# Shaping an antibody against a Knr4/Smi1-like protein

The target is a Knr4/Smi1-like domain-containing protein from Streptomyces, possibly a single domain of it. Its site consists largely of loops, with contributions from helices and strands, and mixes aromatic and charged side chains.

Target sequence: MDFADFVALIDETRRLHPWWLAGFEPMRATEEDLDHVRRELSISLPADYLRFMSEIGGGAFGFMDIFPARSDSPQRDDVVAVNSQSWCPANFYAFAPVGTGDLWGFSRDGDEAIDGVFFLDHEDGSLTSEGMGFLDFLAANALRPR

Starting antibody Fv: VH: QVQLQQPGTDLVKPGASVKLSCKASGYTFYLFIVHWVKQRPGQGLEWIGNINNFSGYVNQNEKFKNKATLTVDKSSSTAYMHLSSLTSEDSAVYYCAIFYELHDYWGQGTTLTVSS VL: DIVMTQSQKFMSTSVGDRVSVTCKASQNIGNYYAWYQQKPGQSPKALIYSENTRASGVPDRFTGSGSGTDFTLTISDVQSEDLTEYFCEQFSGATYTFGGGTKLEIK

A model of the two together, with the target as the first chain:
Amino acid sequence: MDFADFVALIDETRRLHPWWLAGFEPMRATEEDLDHVRRELSISLPADYLRFMSEIGGGAFGFMDIFPARSDSPQRDDVVAVNSQSWCPANFYAFAPVGTGDLWGFSRDGDEAIDGVFFLDHEDGSLTSEGMGFLDFLAANALRPR
Amino acid sequence: QVQLQQPGTDLVKPGASVKLSCKASGYTFYLFIVHWVKQRPGQGLEWIGNINNFSGYVNQNEKFKNKATLTVDKSSSTAYMHLSSLTSEDSAVYYCAIFYELHDYWGQGTTLTVSS
Amino acid sequence: DIVMTQSQKFMSTSVGDRVSVTCKASQNIGNYYAWYQQKPGQSPKALIYSENTRASGVPDRFTGSGSGTDFTLTISDVQSEDLTEYFCEQFSGATYTFGGGTKLEIK
Repeated sequence: MDFADFVALIDETRRLHPWWLAGFEPMRATEEDLDHVRRELSISLPADYLRFMSEIGGGAFGFMDIFPARSDSPQRDDVVAVNSQSWCPANFYAFAPVGTGDLWGFSRDGDEAIDGVFFLDHEDGSLTSEGMGFLDFLAANALRPR
Repeated sequence: QVQLQQPGTDLVKPGASVKLSCKASGYTFYLFIVHWVKQRPGQGLEWIGNINNFSGYVNQNEKFKNKATLTVDKSSSTAYMHLSSLTSEDSAVYYCAIFYELHDYWGQGTTLTVSS
Repeated sequence: DIVMTQSQKFMSTSVGDRVSVTCKASQNIGNYYAWYQQKPGQSPKALIYSENTRASGVPDRFTGSGSGTDFTLTISDVQSEDLTEYFCEQFSGATYTFGGGTKLEIK
């Protein structure tokens, strides 16, 4: 779906299921935050992801937790902290935890993260495609119970 | 394999408080959501709440709002549940669990006995 | 709060029979529910996620059905190890609720 359809779905979700998004306190990324991510990780990121991070924001977004671009809290990991870990593969950009030790993210082709969600298994490091782009994935997994 | 280690038993007096622990082992206890579940003897399961260790965010059953406080110590890979103002109604097995869809790991449970 | 009701606490059955355990939600929860098995002295174990997705290692004789408010766990060709307790659970919001449980007993 495009971004306008995604925003409409958020509004519909709030109308039909007000408790699903009641705890969401958005952590919107500034341009400085996004520049920091790009520099620290030497990466370019999908347009829909960047737009989500700046206009909607990371945090407890429905039934997913989306890593913020930058956090000052020692209790909350941000994308730079997570993606700088030795156990995070070089060909992967993590944007959300599954809650089982596993991660959701994008495959990297060199310095470019490709729009298309993958599941990273923390036990063996394997990547499995979820078969959808970022906004479709959030619609299916963040805006609905998992 | 992920393992969740809980003390087997705890015996406490009415009116006291207790802090139950759930230690993850076998992996770095990083990026997990830990659930807590109560089961009284011969009774069903009762979800207390969950906490994620990567943001500290808590979802909690309203019934336990003034009874249970969930915390996590990321450095020791340990989740905690603090139960206050204990009564005989708090005597139960308390499980910790990590689960998502088809993936689940359960502790063996701590049997809490509140006895005068 | 969403209440999950298992109206029968005990059900009698025989090895080889087909038995259905029922669960009712106090409101429409779609397919956002699961079934758990618990043997005496053991932790619960997930069986069925959502309508009919079996957890790893769960035999084909366990099937789930229903959406909305009425849900059924069906065990075909009941085995002796199946004579234990079953719980439904809803996860349609930020909080979780278990049913009261149904114990399967030998007839």

Numbering is sequential along each chain. Antibody residues carry VH or VL, and all others belong to the target. All structures and outcomes are computed, and none is confirmed by experiment. Each candidate is built from, and compared with, the best design so far.

## 1. VL Phe91Tyr

VL Phe91, in CDR-L3, rests against target Arg146. What does adding a hydroxyl do?

Result: The candidate ranks far lower, and the model cannot place it reliably. There may be no room for the hydroxyl, but without a trustworthy structure that is a guess.

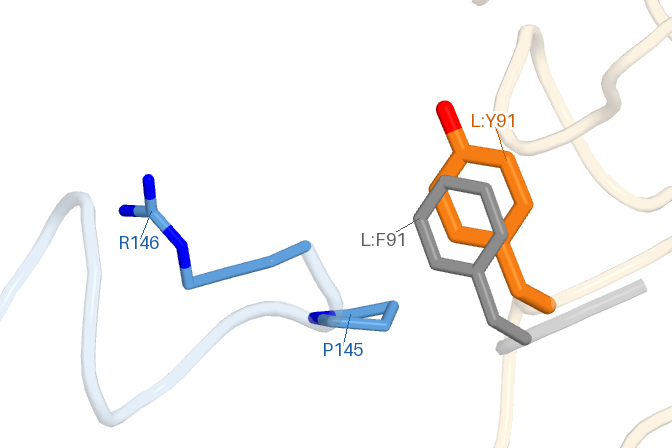
VL Phe91Tyr near target Pro145 and Arg146, with the old side chain gray, the new one orange and target residues blue. In every panel, a dashed line is a polar contact in that particular model; the description keeps to bonds found in a majority of the models.

## 2. VH Phe99Tyr

VH Phe99, in CDR-H3, has no consistent contact with the target. How does a hydroxyl fare here?

Result: The change is predicted to be very damaging, and the arrangement of the complex becomes uncertain. Contacts offer no explanation, though the phenylalanine may support the loop's shape.

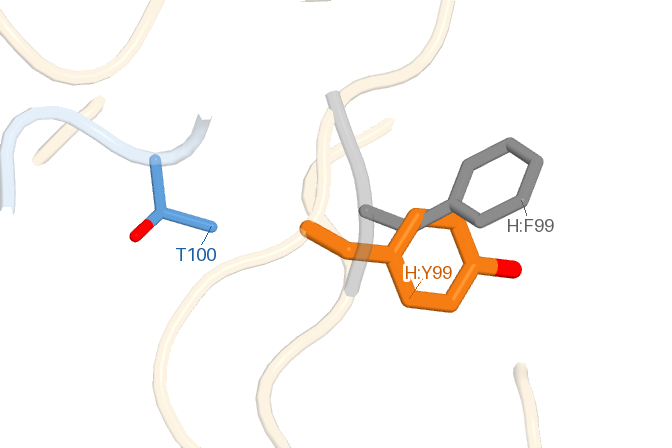
VH Phe99Tyr, overlaid on the earlier design's pose, near target Thr100.

## 3. VH Tyr57Arg

VH Tyr57, in CDR-H2, lies against target Ala60. What happens when a flexible, positive side chain replaces the ring?

Result: The candidate ranks higher and becomes the best design so far. Arginine keeps the Ala60 contact and forms a salt bridge with Asp65, while VL Tyr32 gains contact with Trp20. The charge pair may help, but so may simply removing the bulky ring.

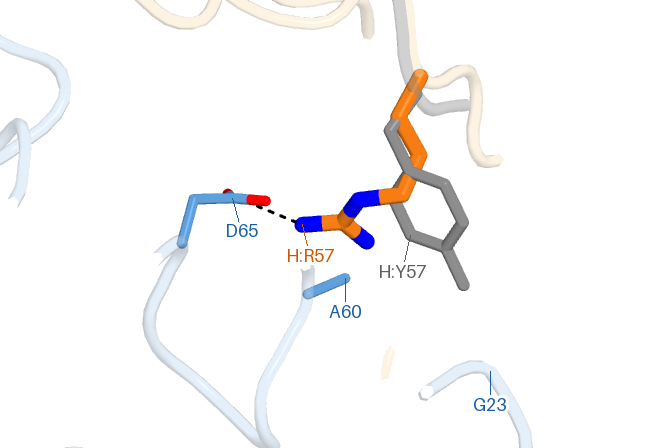
VH Tyr57Arg with target Gly23, Ala60 and Asp65.

## 4. VH Leu31Tyr

VH Leu31, in CDR-H1, touches target Phe67, Trp87 and Pro97 and shares a backbone hydrogen bond with Gly101. How does tyrosine suit this pocket?

Result: This candidate is expected to be a stronger binder, and the change is carried forward. Tyrosine retains those interactions, reaches Val82 and Asp77, and hydrogen-bonds to the latter. Its shape probably suits a hydrophobic pocket with an acidic edge.

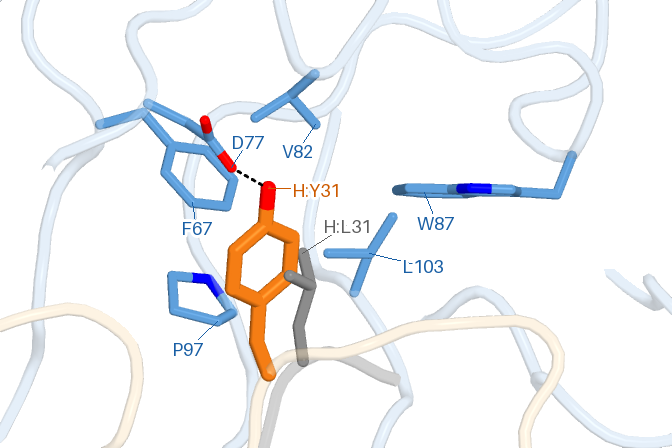
VH Leu31Tyr among target Phe67, Asp77, Val82, Trp87, Pro97 and Leu103.

## 5. VL Ser92Glu

The backbone of VL Ser92, in CDR-L3, hydrogen-bonds to target Trp20. What comes of a longer, acidic side chain?

Result: The candidate comes out ahead in the prediction and is the new best design so far. Glutamate lies against Trp20 and hydrogen-bonds to it, its backbone bonds to Trp19, and VL Ala94 now meets Trp19 too. The added reach plausibly lets the loop engage both tryptophans.

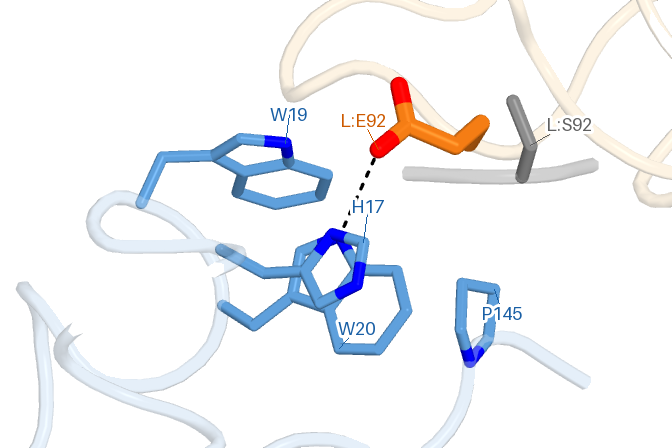
VL Ser92Glu with target His17, Trp19, Trp20 and Pro145.

## 6. VL Phe91Asn

VL Phe91 now contacts both Pro145 and Arg146 of the target. How does a small polar amide compare?

Result: It ranks much worse. Asparagine only grazes Pro145, and VL Ala94 loses Trp19, although VH Asn52 gains a hydrogen bond to Asp65. The ring's broad face seems important, as aromatics stack well with proline and arginine.

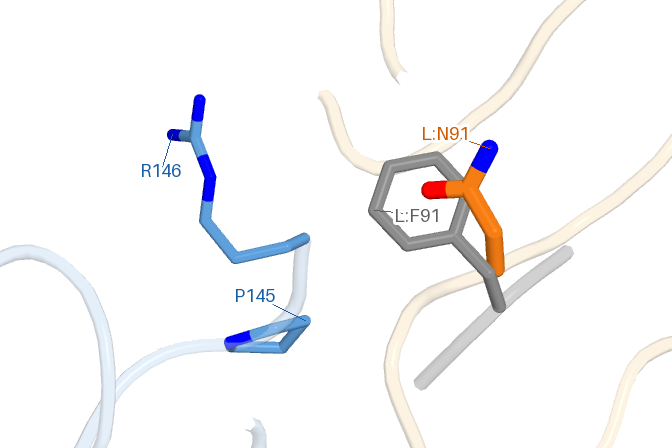
VL Phe91Asn beside target Pro145 and Arg146.

## 7. VH Thr28Asp

VH Thr28, in CDR-H1, just brushes target His122. What does a negative charge do here?

Result: The change is predicted to be damaging. Aspartate touches His122 just as lightly, and VH Arg57 regains its Asp65 salt bridge, which is not steady in the best design so far. These contacts do not account for the decline.

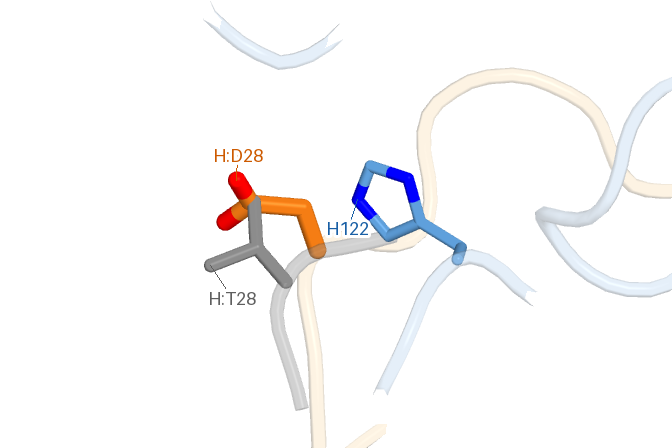
VH Thr28Asp near target His122.

## 8. VH Tyr31Trp

VH Tyr31 occupies the pocket of target Phe67, Val82, Trp87 and Pro97, bonding to Asp77 and Gly101. What about a larger aromatic?

Result: The candidate falls far behind in the prediction. Tryptophan keeps both hydrogen bonds and reaches Leu103, but lies less closely against Asp77. VH Phe54 loses Pro97, while VH Phe32 and VH Asn52 gain contacts. The bigger ring may displace its neighbours, suggesting that fit matters more than bulk.

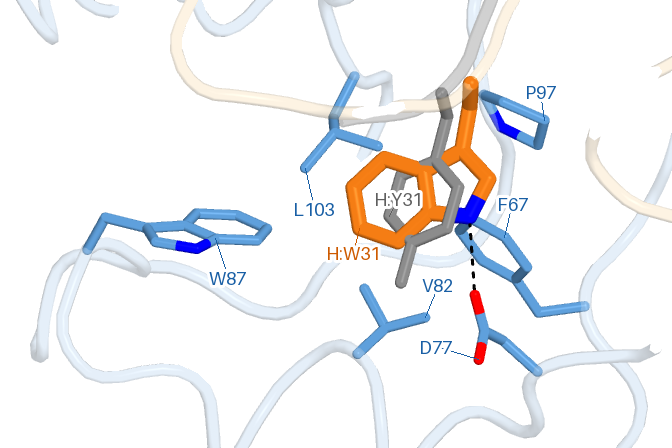
VH Tyr31Trp among target Phe67, Asp77, Val82, Trp87, Pro97 and Leu103.

## 9. VH Ser55Leu

VH Ser55, in CDR-H2, sits against target Arg76. How does a larger, hydrophobic residue fare?

Result: It ranks lower. Leucine adds Gly59, Ala60 and Asp65, and VH Arg57 and VL Tyr49 also gain interactions, but VH Tyr100 loses Phe119 and VL Ala94 loses Trp19. Extra bulk on this partly charged surface may shift the antibody away from more useful contacts.

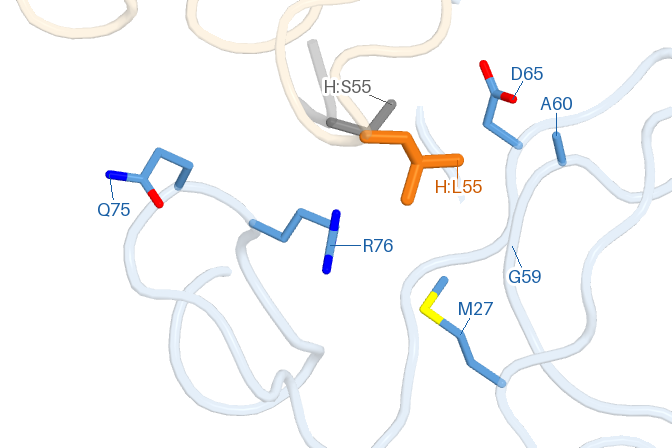
VH Ser55Leu with target Met27, Gly59, Ala60, Asp65, Gln75 and Arg76.

## 10. VH Phe32Thr

VH Phe32, in CDR-H1, makes only glancing contact with target Gly99 and Thr100. What follows from shrinking it?

Result: The candidate is expected to be a much weaker binder. Threonine skims the same residues and Gly101. VH Asn52 gains a bond to Asp65, but framework VH Lys74 loses its Asp77 salt bridge and VL Ala94 loses Trp19. Such distant losses suggest that the ring braces the binding loops.

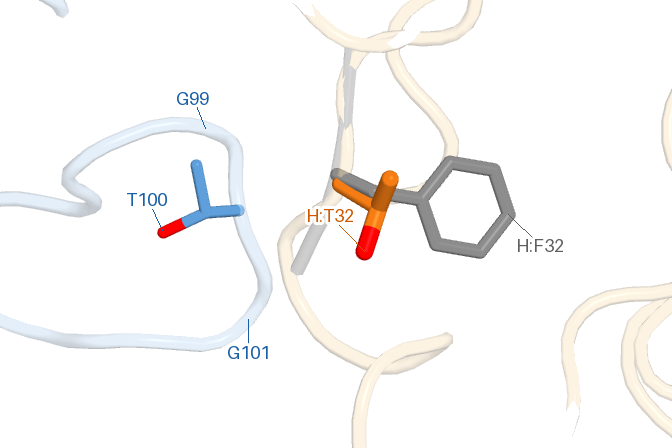
VH Phe32Thr beside target Gly99, Thr100 and Gly101.

## 11. VH Asn52Gly

VH Asn52, in CDR-H2, lightly touches target Asp65. What happens without its side chain?

Result: The candidate ranks worse. Glycine makes no lasting target contact, and VL Ala94 parts from Trp19. Glycine's flexibility may loosen the loop, besides removing a potential partner for Asp65.

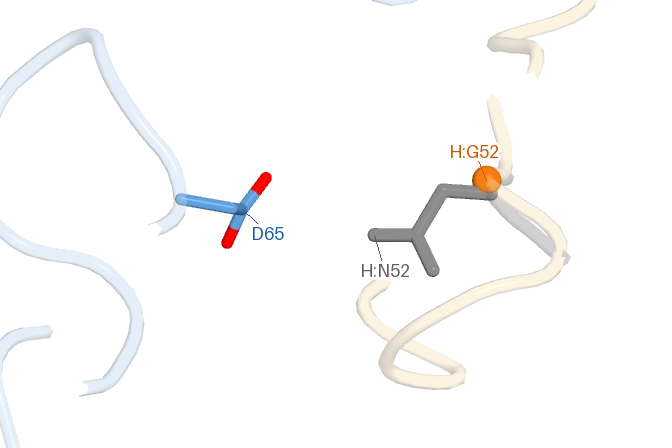
VH Asn52Gly near target Asp65.

## 12. VL Tyr49Lys

Framework residue VL Tyr49 leans on target Arg146. How does lysine fare beside that positive charge?

Result: The change is predicted to be tolerated, ranking about level, and is not adopted. Lysine still contacts Arg146. Its flexible chain may supply similar surface while keeping the charges apart.

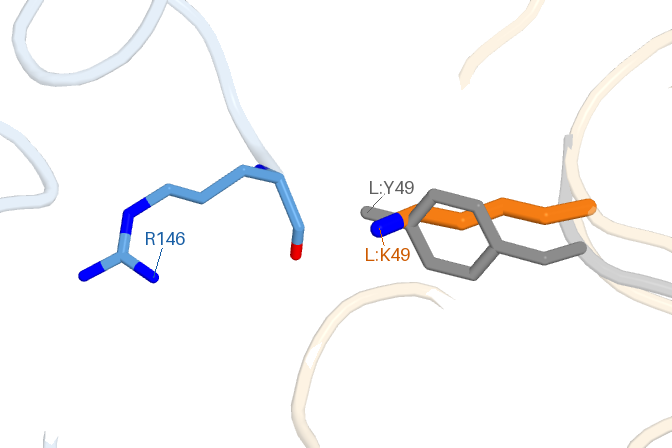
VL Tyr49Lys beside target Arg146.

## 13. VH Tyr27Arg

VH Tyr27, in CDR-H1, rests on target His122, next to Glu123. What does arginine make of this spot?

Result: The candidate comes out behind in the prediction. Arginine trades His122 for Glu123, hydrogen-bonding to its backbone without forming a salt bridge, and VL Ala94 loses Trp19. A ring against the histidine appears more valuable.

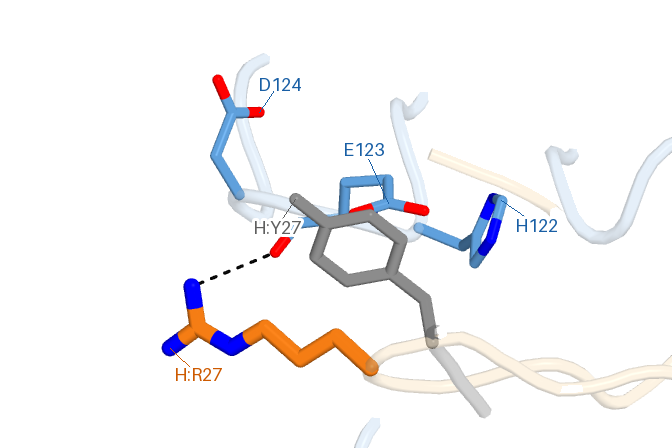
VH Tyr27Arg with target His122, Glu123 and Asp124.

## 14. VH Tyr100Glu

VH Tyr100, in CDR-H3, nestles among target Val98, Thr100, Trp104 and Phe119. What does an acid do here?

Result: The change is predicted to be severely damaging. Glutamate keeps only Thr100 and sits near the target's negative Asp102. VH Arg57 regains its salt bridge, but VL Glu92 and VL Ala94 lose close contact with Trp20 and Trp19. Lost hydrophobic contact and charge repulsion probably both contribute.

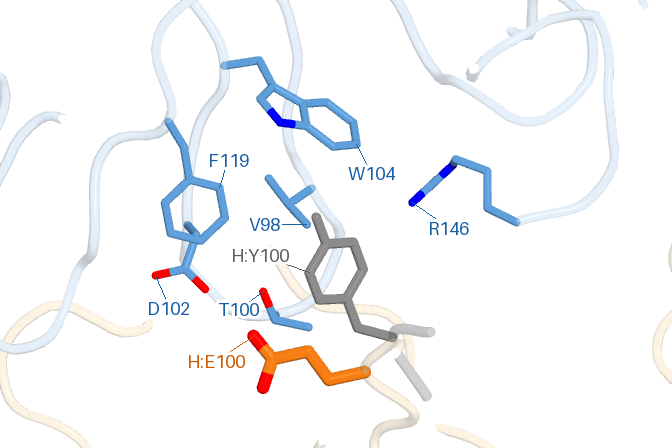
VH Tyr100Glu with target Val98, Thr100, Asp102, Trp104, Phe119 and Arg146.

## 15. VH Arg57Ile

In the best design so far, the steady contact of VH Arg57 is target Ala60. How does uncharged isoleucine compare?

Result: The ranking is essentially unchanged, so arginine stays. Isoleucine only skims Ala60, Asp65 and Arg76. The salt bridge therefore looks dispensable, and the earlier gain may owe more to removing tyrosine.

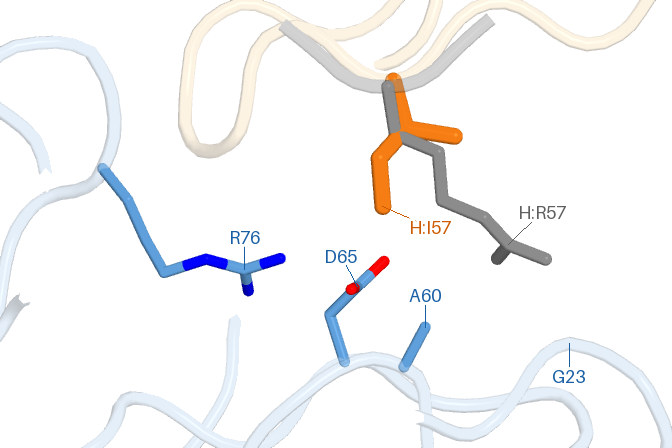
VH Arg57Ile with target Gly23, Ala60, Asp65 and Arg76.

## 16. VL Phe91Leu

VL Phe91 lies against target Pro145 and Arg146. What about a residue that is hydrophobic but not aromatic?

Result: It ranks far lower. Leucine makes only faint contact with these residues and Trp20, and VL Glu92 loses its Trp20 hydrogen bond. VH Phe54 trades Pro97 for Phe67 and Arg76, and VH Asn52 bonds to Asp65. With tyrosine and asparagine also faring poorly, the position seems to need phenylalanine's flat, nonpolar shape.

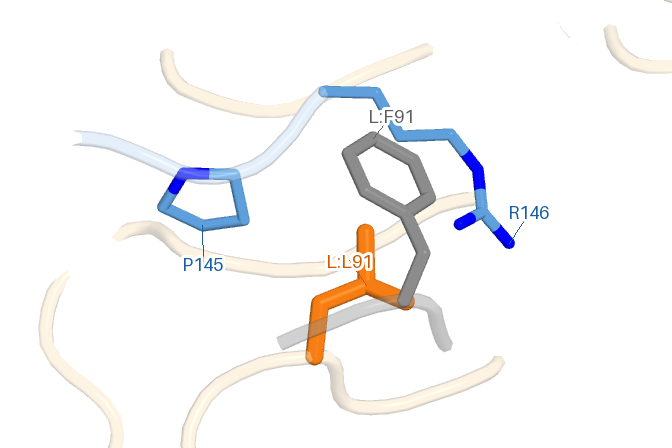
VL Phe91Leu beside target Pro145 and Arg146.

## What this target wants from a binder

The best design overall is candidate 5, carrying VH Leu31Tyr + VH Tyr57Arg + VL Ser92Glu. It ranks far higher than the start, and its interface is predicted with confidence.

Final sequence: VH: QVQLQQPGTDLVKPGASVKLSCKASGYTFYYFIVHWVKQRPGQGLEWIGNINNFSGRVNQNEKFKNKATLTVDKSSSTAYMHLSSLTSEDSAVYYCAIFYELHDYWGQGTTLTVSS VL: DIVMTQSQKFMSTSVGDRVSVTCKASQNIGNYYAWYQQKPGQSPKALIYSENTRASGVPDRFTGSGSGTDFTLTISDVQSEDLTEYFCEQFEGATYTFGGGTKLEIK

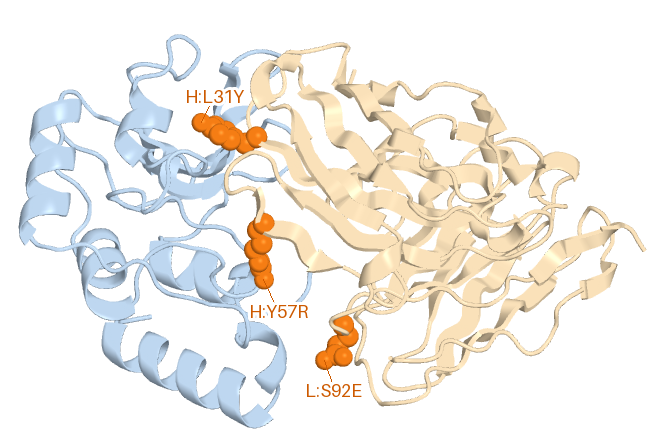
The whole final complex, with the target pale blue, the antibody pale orange and side chains that differ from the start as orange spheres.

The predictions favor well-fitted aromatics at the main contacts: VH Tyr31 in the Phe67 and Trp87 pocket, bonding to Asp77; VH Tyr100 against Trp104 and Phe119; VL Phe91 against Pro145 and Arg146; and VH Tyr27 on His122. They also favor VL Glu92, long and polar, beside Trp19 and Trp20. Backbone hydrogen bonds from VH Tyr31 and VH Ile33 to Gly101 and Gly99 persist from the starting design.

There is latitude at VH 57, where arginine and isoleucine rank alike, and at VL 49, which accepts tyrosine or lysine. The predictions favor keeping VH Phe32, VH Asn52 and VH Phe99 despite their scant target contact, and they argue against extra bulk at VH 31 or VH 55 and acids at VH 28 or VH 100.